The target is a single-stranded DNA-binding protein from Bacillales.

Target sequence (residues cited without a prefix): MDCLKLAIQEVENLNPGEMFLVKDLFKGYEWNRLAIGDRRSLGALFLHEVKYGELSGVIEIGIKSSANQQQYKKR

Starting antibody Fv (heavy chain H: and light chain L:, each numbered sequentially): VH: QVQLVQSGAEVKKPGASVKVSCKAFGYTFDNSLMHWVRQAPGQGLEWVGWINVRLGTTRYAQKFQGRVTMTRDTSISTAYMELSRLRSDDTAVYYCARGNIDLGSALDSWGQGTMVTVSS VL: DIQMTQSPSSVSASVGDRVTIACQASQYIDDELNWYQQRPGKAPQLLIYKATSLHSGVPSRFSGSGSGTDFTLTINSLQPEDFATYYCQQPGRKADTFGGGTKLEIK

Backbone model:
């Protein structure tokens, strides 16, 4: 299954108020199997879905982490 | 080099449908959005909608909701826009444009345009 | 939907002039505004994204400024190829919208 679709589906399992990074929506080994370019593309496409797409109004955009990764919050 | 190549001009009667294609070259097709924008003769740009190429999900401008369908075939890197129940004020050039997710969804590459003429 | 109001609708200028074009959003859009150039008979081309960022290959005589609701495109030292129509555009949660356009004509 496509990794963006998997990430969007996993959002449904989050409780309201939970903070997360995109990588937190995957098991460690699933995340590590993704090529670096695929992780970057996934991050950008996920952000698009939060701003303009299926996750609009479901996920809040937070500030970036100390490692410069976009943080999100389930509403 | 990024390039978007659209299907040729169409002449249609009122009530008919038209399907415009847009073939993408020079980038990873399913890491992008494809937008459709139209321009009636002598008029400005009007956004029709977008498709998320990876998901197949869409967003349409309200005035086209119910008349427009956007699809894609990732195996041939091609996006499609179909507009039904055509009327004379649908006469326009229809552009596809890539929404570049790294540039804040700016439309950084445009097709050459497809003229659709609706006449009785 | 967010309305984008461009002004002026047209402007006459000479080669070498400095021109400014304004775009106003009906609601706060932070810096999420793009500028496009369309030469007669051609597809639009991206000039500036995120209000101020110059797209690759665009001459440095183009610059963008503004945030919130009020934005400006500036063209310094106009060249013959700059006579075109300019559009602002905002990507939005519900719908993208374009400004009505500004036609820049040779005086």
């Amino acid at each position: 299954m496509d990794c963006l679709k998997l990430a969007i589906q996993e959002v449904e399992n989050l409780n309201p108020g939970e903070m997360f990074l995109v990588k937190d929506l995957f098991k460690g080994y699933e995340w590590n199997r993704l090529a670096i370019g695929d992780r970057r593309s996934l991050g950008a496409l996920f952000l698009h879905e939060v701003k303009y797409g299926e996750l609009s109004g479901v996920i809040e955009i937070g500030i970036k982490s100390s490692a410069n990764q976009q943080q999100y919050k389930k509403r | 080099q990024v390039q978007l190549v659209q299907s040729g001009a169409e002449v249609k009667k009122p009530g008919a449908s038209v399907k415009v294609s847009c073939k993408a070259f020079g980038y990873t097709f399913d890491n992008s959005l494809m937008h459709w924008v139209r321009q009636a003769p002598g008029q400005g740009l009007e956004w029709v909608g977008w498709i998320n190429v990876r998901l197949g999900t869409t967003r349409y401008a309200q005035k086209f909701q119910g008349r427009v369908t956007m699809t894609r075939d990732t195996s041939i890197s091609t996006a499609y826009m179909e507009l039904s129940r055509l009327r004379s004020d649908d006469t326009a050039v229809y552009y596809c444009a890539r929404g570049n997710i790294d540039l804040g969804s700016a439309l950084d590459s445009w097709g050459q345009g497809t003229m659709v003429t609706v006449s009785s | 939907d967010i309305q984008m109001t461009q002004s002026p609708s047209s402007v006459s200028a000479s080669v070498g002039d400095r021109v400014t074009i304004a775009c106003q959003a009906s609601q706060y859009i932070d810096d999420e505004l793009n500028w496009y150039q369309q030469r007669p008979g051609k597809a639009p081309q991206l000039l500036i994204y995120k209000a101020t960022s110059l797209h690759s290959g665009v001459p440095s005589r183009f610059s963008g400024s503004g945030s919130g609701t009020d934005f400006t495109l500036t063209i310094n030292s106009l060249q013959p190829e700059d006579f075109a129509t300019y559009y602002c555009q905002q990507p939005g949660r519900k719908a993208d919208t374009f400004g009505g356009g500004t036609k820049l004509e040779i005086k």

All structures and changes in binding described here come from computation, not from measurement.

## Mutant H:L55Y

H:L55Y is predicted to bind much more weakly than the starting design, which serves as the reference. H:L55, in CDR-H2, lies against L4, K5 and E49, all in target helices. With tyrosine, the complex cannot be modelled reliably, so the new contacts are unknown. The site may suit a compact aliphatic side chain better than a long ring with a polar tip.

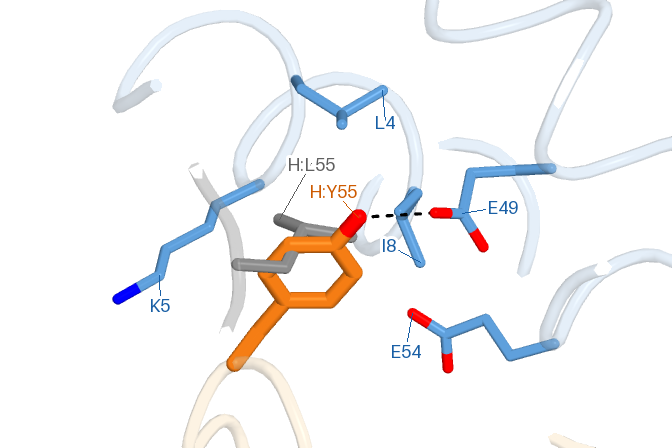
H:L55Y beside L4, K5, I8 and E49, with the old side chain in gray, the new one in orange and target residues in blue. Only one of the repeated predictions is pictured each time, with dashes for its possible hydrogen bonds; the text follows the consensus of the predictions, so the two can differ.

## Mutant H:R54Y

Predicted binding is greatly reduced by H:R54Y. In the reference, this CDR-H2 arginine forms a salt bridge with D2 and rests against D2 and L4. Tyrosine cannot supply the charge, but the mutant has no dependable pose to show whether that is the cause.

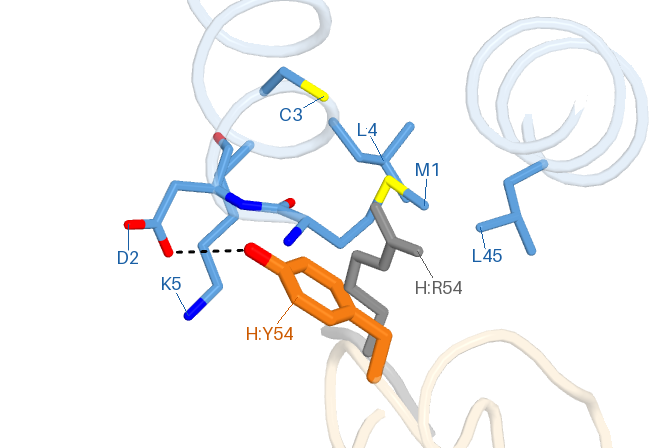
H:R54Y with target residues D2, C3, L4 and L45.

## Mutant L:P91W

L:P91W is expected to hurt binding severely. The CDR-L3 proline sits against the target's Y52, and its replacement leaves the binding geometry uncertain. A plausible reading is that the indole is too large for the space beside Y52.

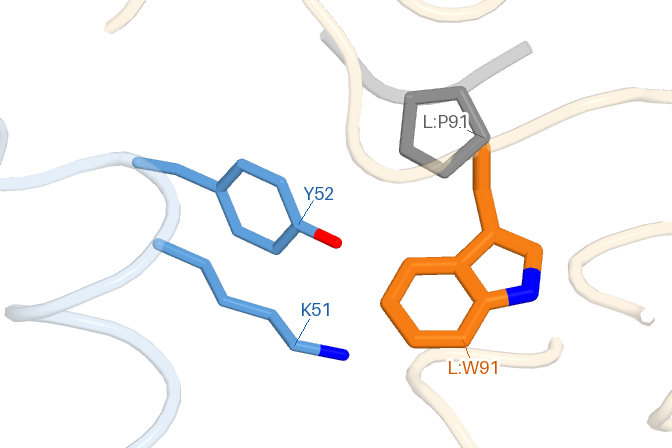
L:P91W with target residues K51 and Y52.

## Mutant H:L33I

H:L33I is predicted to bind much more tightly, and this mutant becomes the reference. Both side chains contact H48 from CDR-H1, so the visible differences lie elsewhere. H:N31 gains packing against S41, H:I101 shifts from L45 to L47 and H48, and H:D102 loses its salt bridge with R40. Branching closer to the backbone may seat the loops better along the helix, although the contacts do not clearly account for so large a gain.

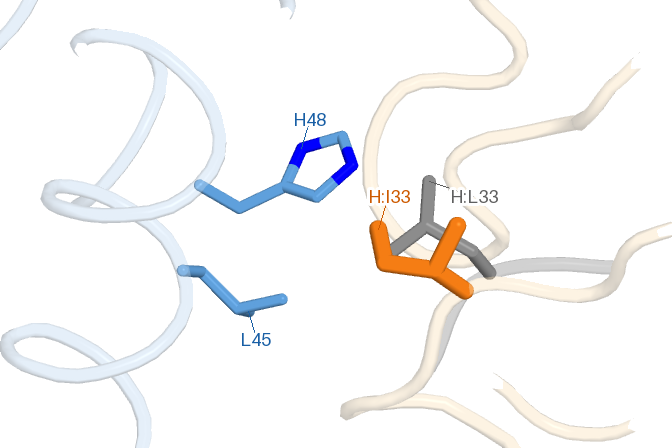
H:L33I with target residues L45 and H48.

## Mutant H:R54W

With H:R54W, predicted binding is essentially unchanged, and the substitution is not kept. The arginine pairs with D2 and, in this reference, touches L4 and L45. Tryptophan instead hydrogen-bonds to D2 and spreads across C3, L4, S41, L42 and L45, while H:I33 also reaches L45. Broader packing appears to offset the lost salt bridge, so missing charge alone is unlikely to explain the tyrosine result.

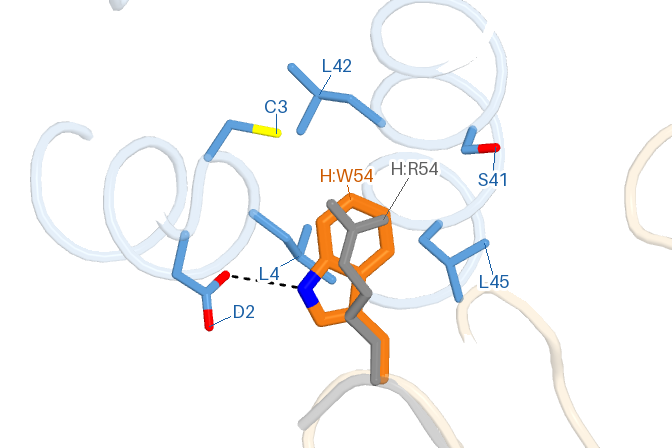
H:R54W with target residues D2, C3, L4, S41, L42 and L45.

## Mutant H:N52Y

H:N52Y sharply reduces predicted binding. The CDR-H2 asparagine hydrogen-bonds to E49, whereas the mutant cannot be placed on the target with confidence. A short amide suits a nearby carboxylate, and a bulky ring probably cannot reproduce that geometry.

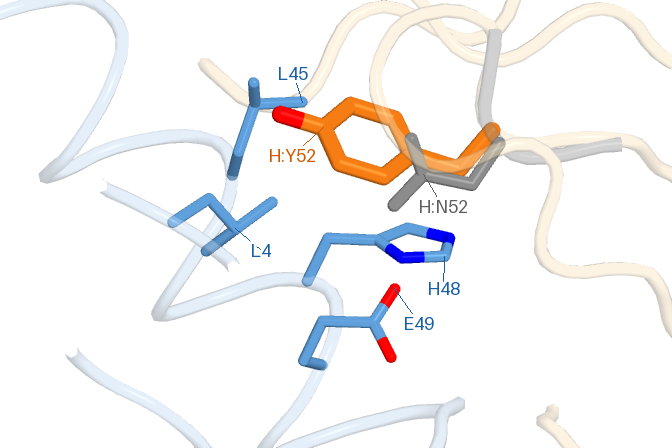
H:N52Y overlaid on the reference pose, with target residues L4, L45, H48 and E49.

## Mutant L:R93Y

The L:R93Y mutant is predicted to bind more weakly. The CDR-L3 arginine only grazes K51, Y52, S56 and G57, while tyrosine settles against S56. These contacts offer no clear reason for the loss.

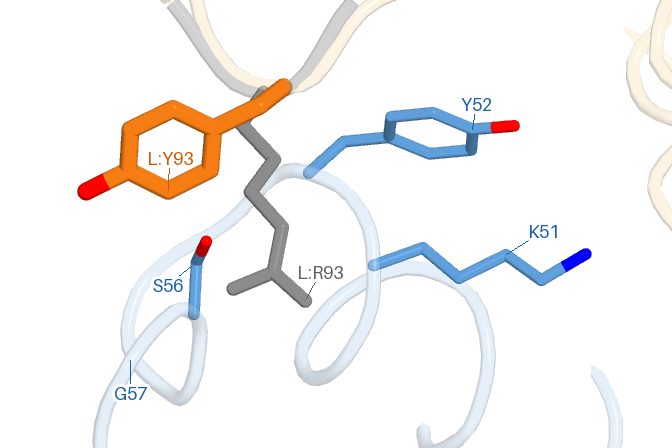
L:R93Y with target residues K51, Y52, S56 and G57.

## Mutant H:N31Y

H:N31Y is expected to hurt binding. In CDR-H1, the asparagine both touches S41 and hydrogen-bonds to it. Tyrosine covers S41 and L45, and H:I33 gains contact with L45, but the hydrogen bond disappears. The added packing seems not to repay the loss of that polar match.

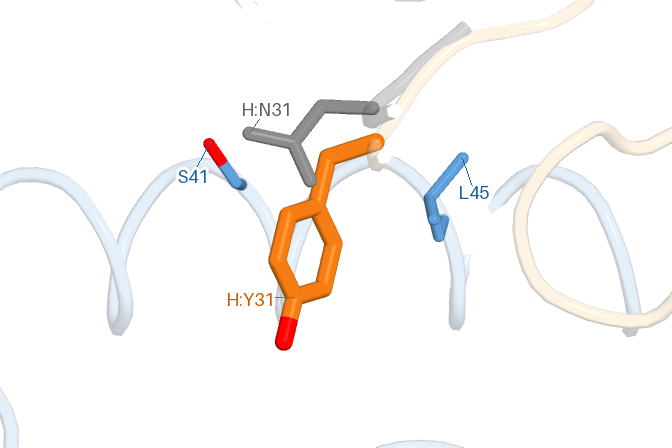
H:N31Y with target residues S41 and L45.

## Mutant H:S105L

Predicted binding is reduced with H:S105L. The CDR-H3 serine lies against Y52 and forms a hydrogen bond with it. Leucine, lacking a hydroxyl, contacts H48 instead. H:I101 moves from L47 and H48 back to L45, and H:T57 meets E54. Losing the bond to Y52 is a likely cost, and the shift in CDR-H3 contacts may add to it.

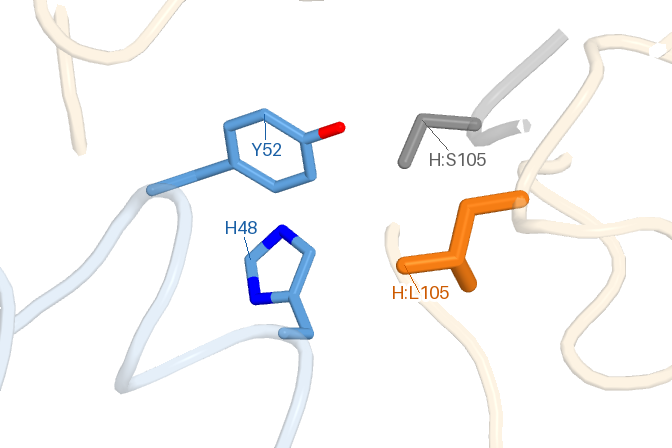
H:S105L with target residues H48 and Y52.

## Mutant H:R54M

H:R54M is predicted to bind more weakly. Methionine preserves contact with L4 and L45 but gives up D2, while H:I33 gains L45 and H:T57 gains E54. The two best residues here, arginine and tryptophan, both combine packing with a polar bond to D2, which suggests that the combination matters. Tyrosine could in principle do both, so shape probably counts as well.

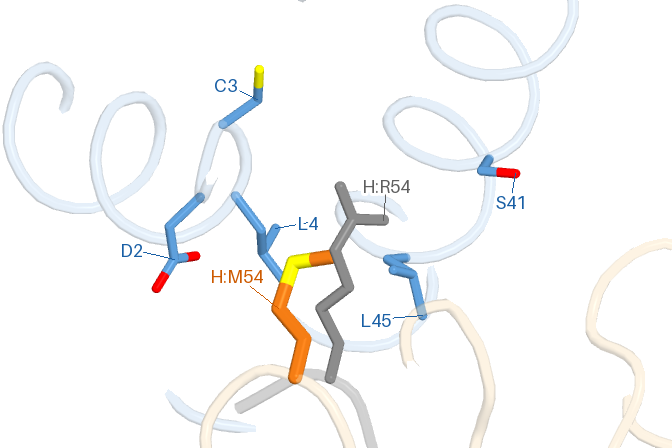
H:R54M with target residues D2, L4 and L45.

## Mutant H:L55R

A large reduction in predicted binding follows H:L55R. The leucine contacts L4 and E49 in the reference, and no trustworthy arrangement emerges for arginine, even with acidic E49 and E54 nearby. Together with H:L55Y, this points to a preference for a nonpolar side chain of moderate size.

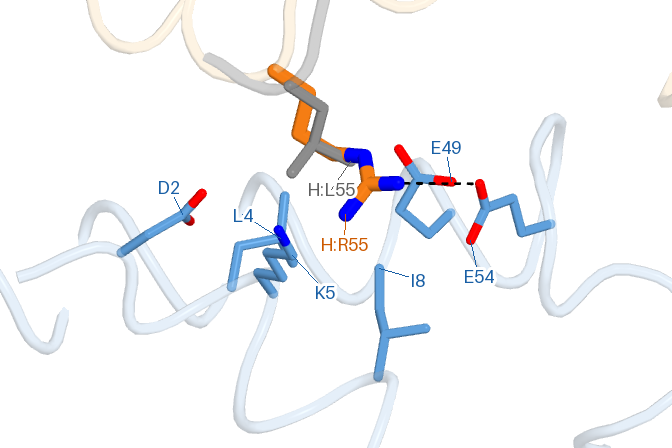
H:L55R with target residues L4, K5, I8, E49 and E54.

## Mutant H:I33A

H:I33A is predicted to bind far more weakly. Isoleucine rests against H48, which alanine scarcely reaches. The contacts of H:N31 with S41 and H:I101 with L47 lose their packing, and the hydrogen bond from H:S105 to Y52 breaks. New contacts from H:T57 to E54, H:R59 to the G53 backbone and H:I101 to L45 do not compensate. Well-fitted bulk at H:33 appears to support the surrounding interface.

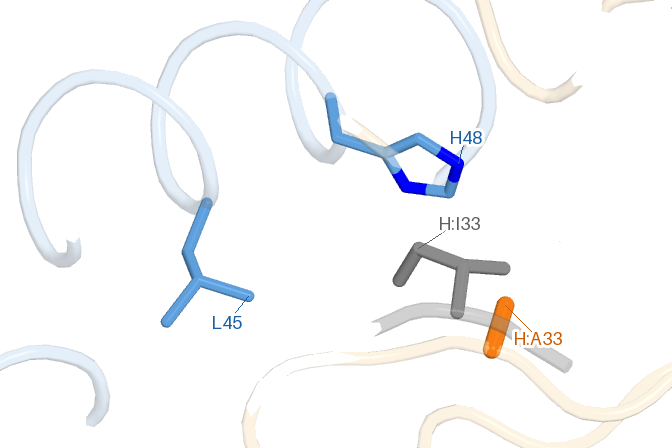
H:I33A with target residues L45 and H48.

## Mutant H:R59W

H:R59W reduces predicted binding. The CDR-H2 arginine hydrogen-bonds to the backbone of Y52, whereas tryptophan makes no persistent contact with the target. A long, flexible donor can presumably reach a backbone carbonyl that the rigid indole cannot.

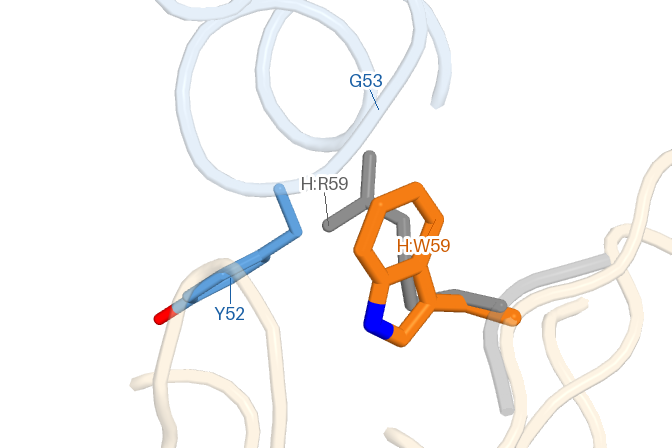
H:R59W with target residues Y52 and G53.

## Mutant H:D102F

Predicted binding is improved by H:D102F, which joins H:L33I in the reference. This CDR-H3 aspartate has had no stable partner since losing its salt bridge with R40. Phenylalanine lies against R40 and A44, where the arginine's hydrocarbon stem and the alanine's methyl group probably offer a suitable nonpolar surface.

Other changes may contribute. H:L55 gains I8, L:R93 hydrogen-bonds to the V50 backbone, H:I101 trades L47 and H48 for L45, and H:R54 leaves L45.

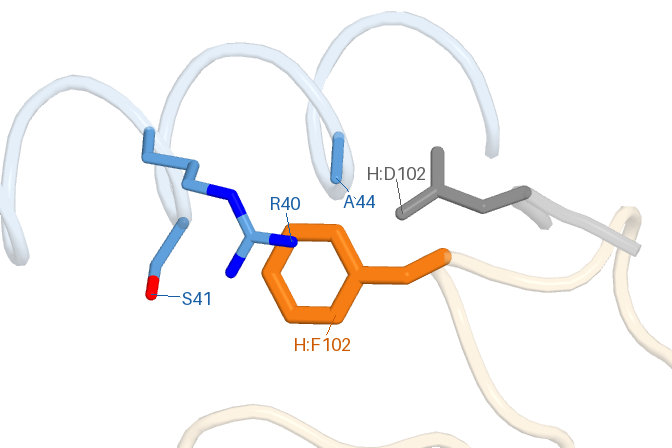
H:D102F with target residues R40, S41 and A44.

## Mutant H:T57N

H:T57N leaves predicted binding about the same, so the reference retains threonine. Both residues contact E54 from CDR-H2, and asparagine adds a hydrogen bond to E49. That bond may do little more than repay the cost of removing water from the two polar groups.

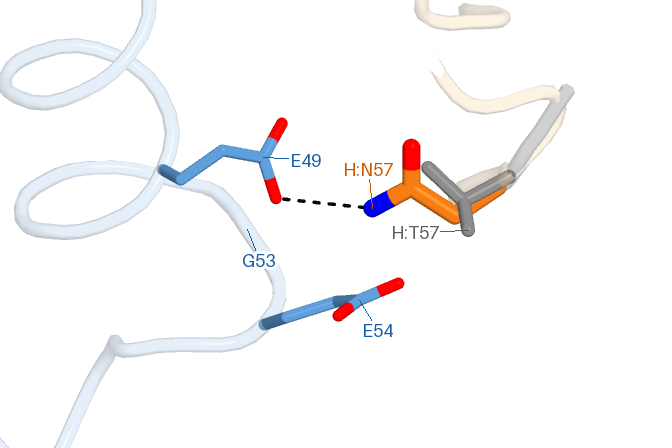
H:T57N with target residues E49, G53 and E54.

## Mutant H:I33Y

H:I33Y is expected to hurt binding. Tyrosine maintains the packing against H48 and adds hydrogen bonds to H48 and E49, and H:S105 also bonds to H48. However, H:W50 loses contact with H48 and Y52, and H:L55 with I8. The ring seems to gain its bonds at the expense of its neighbours' packing. Across leucine, isoleucine, alanine and tyrosine, shape appears to matter more than size alone.

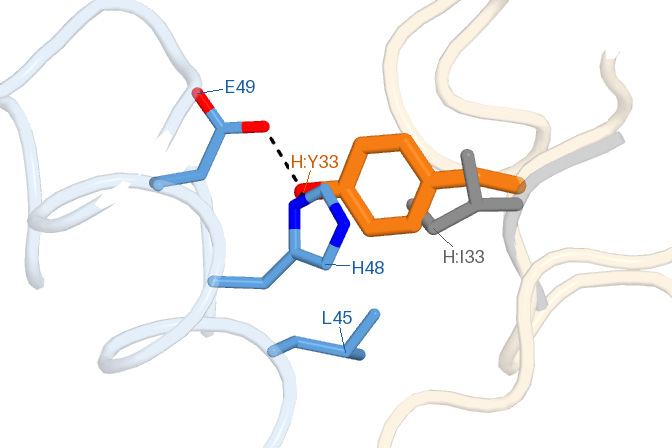
H:I33Y with target residues L45, H48 and E49.

## Final design and interface preferences

The best design in the series is H:L33I/H:D102F, which has a confidently modelled interface and is predicted to bind much more tightly than the starting design.

Final sequence: VH: QVQLVQSGAEVKKPGASVKVSCKAFGYTFDNSIMHWVRQAPGQGLEWVGWINVRLGTTRYAQKFQGRVTMTRDTSISTAYMELSRLRSDDTAVYYCARGNIFLGSALDSWGQGTMVTVSS VL: DIQMTQSPSSVSASVGDRVTIACQASQYIDDELNWYQQRPGKAPQLLIYKATSLHSGVPSRFSGSGSGTDFTLTINSLQPEDFATYYCQQPGRKADTFGGGTKLEIK

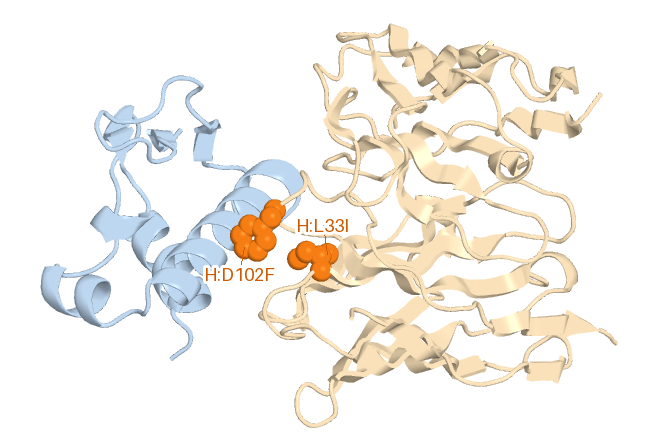
The final complex, with the target in pale blue, the binder in pale orange and the side chains of H:L33I/H:D102F as orange spheres.

The predictions favor closely fitted nonpolar side chains along the target's helices: isoleucine at H:33 against H48, leucine at H:55 against L4, K5, I8 and E49, and phenylalanine at H:102 against R40 and A44. They also favor the compact proline at L:91 over tryptophan beside Y52. H:W50 on H48, Y52 and G53, H:I101 on A44 and L45, and L:E32 bonded to K51 and Y52 extend the modelled interface, although no mutant tests them.

Around this packing, the predictions favor small hydrogen-bonding residues, with asparagine at H:31 for S41, asparagine at H:52 for E49 and serine at H:105 near Y52. Arginine is preferred at H:59 and L:93, both of which bond to the target backbone in the final model. H:54 does best with arginine or tryptophan, each engaging D2 while covering L4, and H:57 accepts threonine or asparagine.

The changes to avoid, by these predictions, are large polar or charged side chains at H:55, tyrosine or methionine at H:54, and either shrinking or enlarging H:33. Added bulk is mostly disfavored where it replaces a hydrogen bond. The one aromatic substitution expected to help occupies a position that had no stable contact to lose.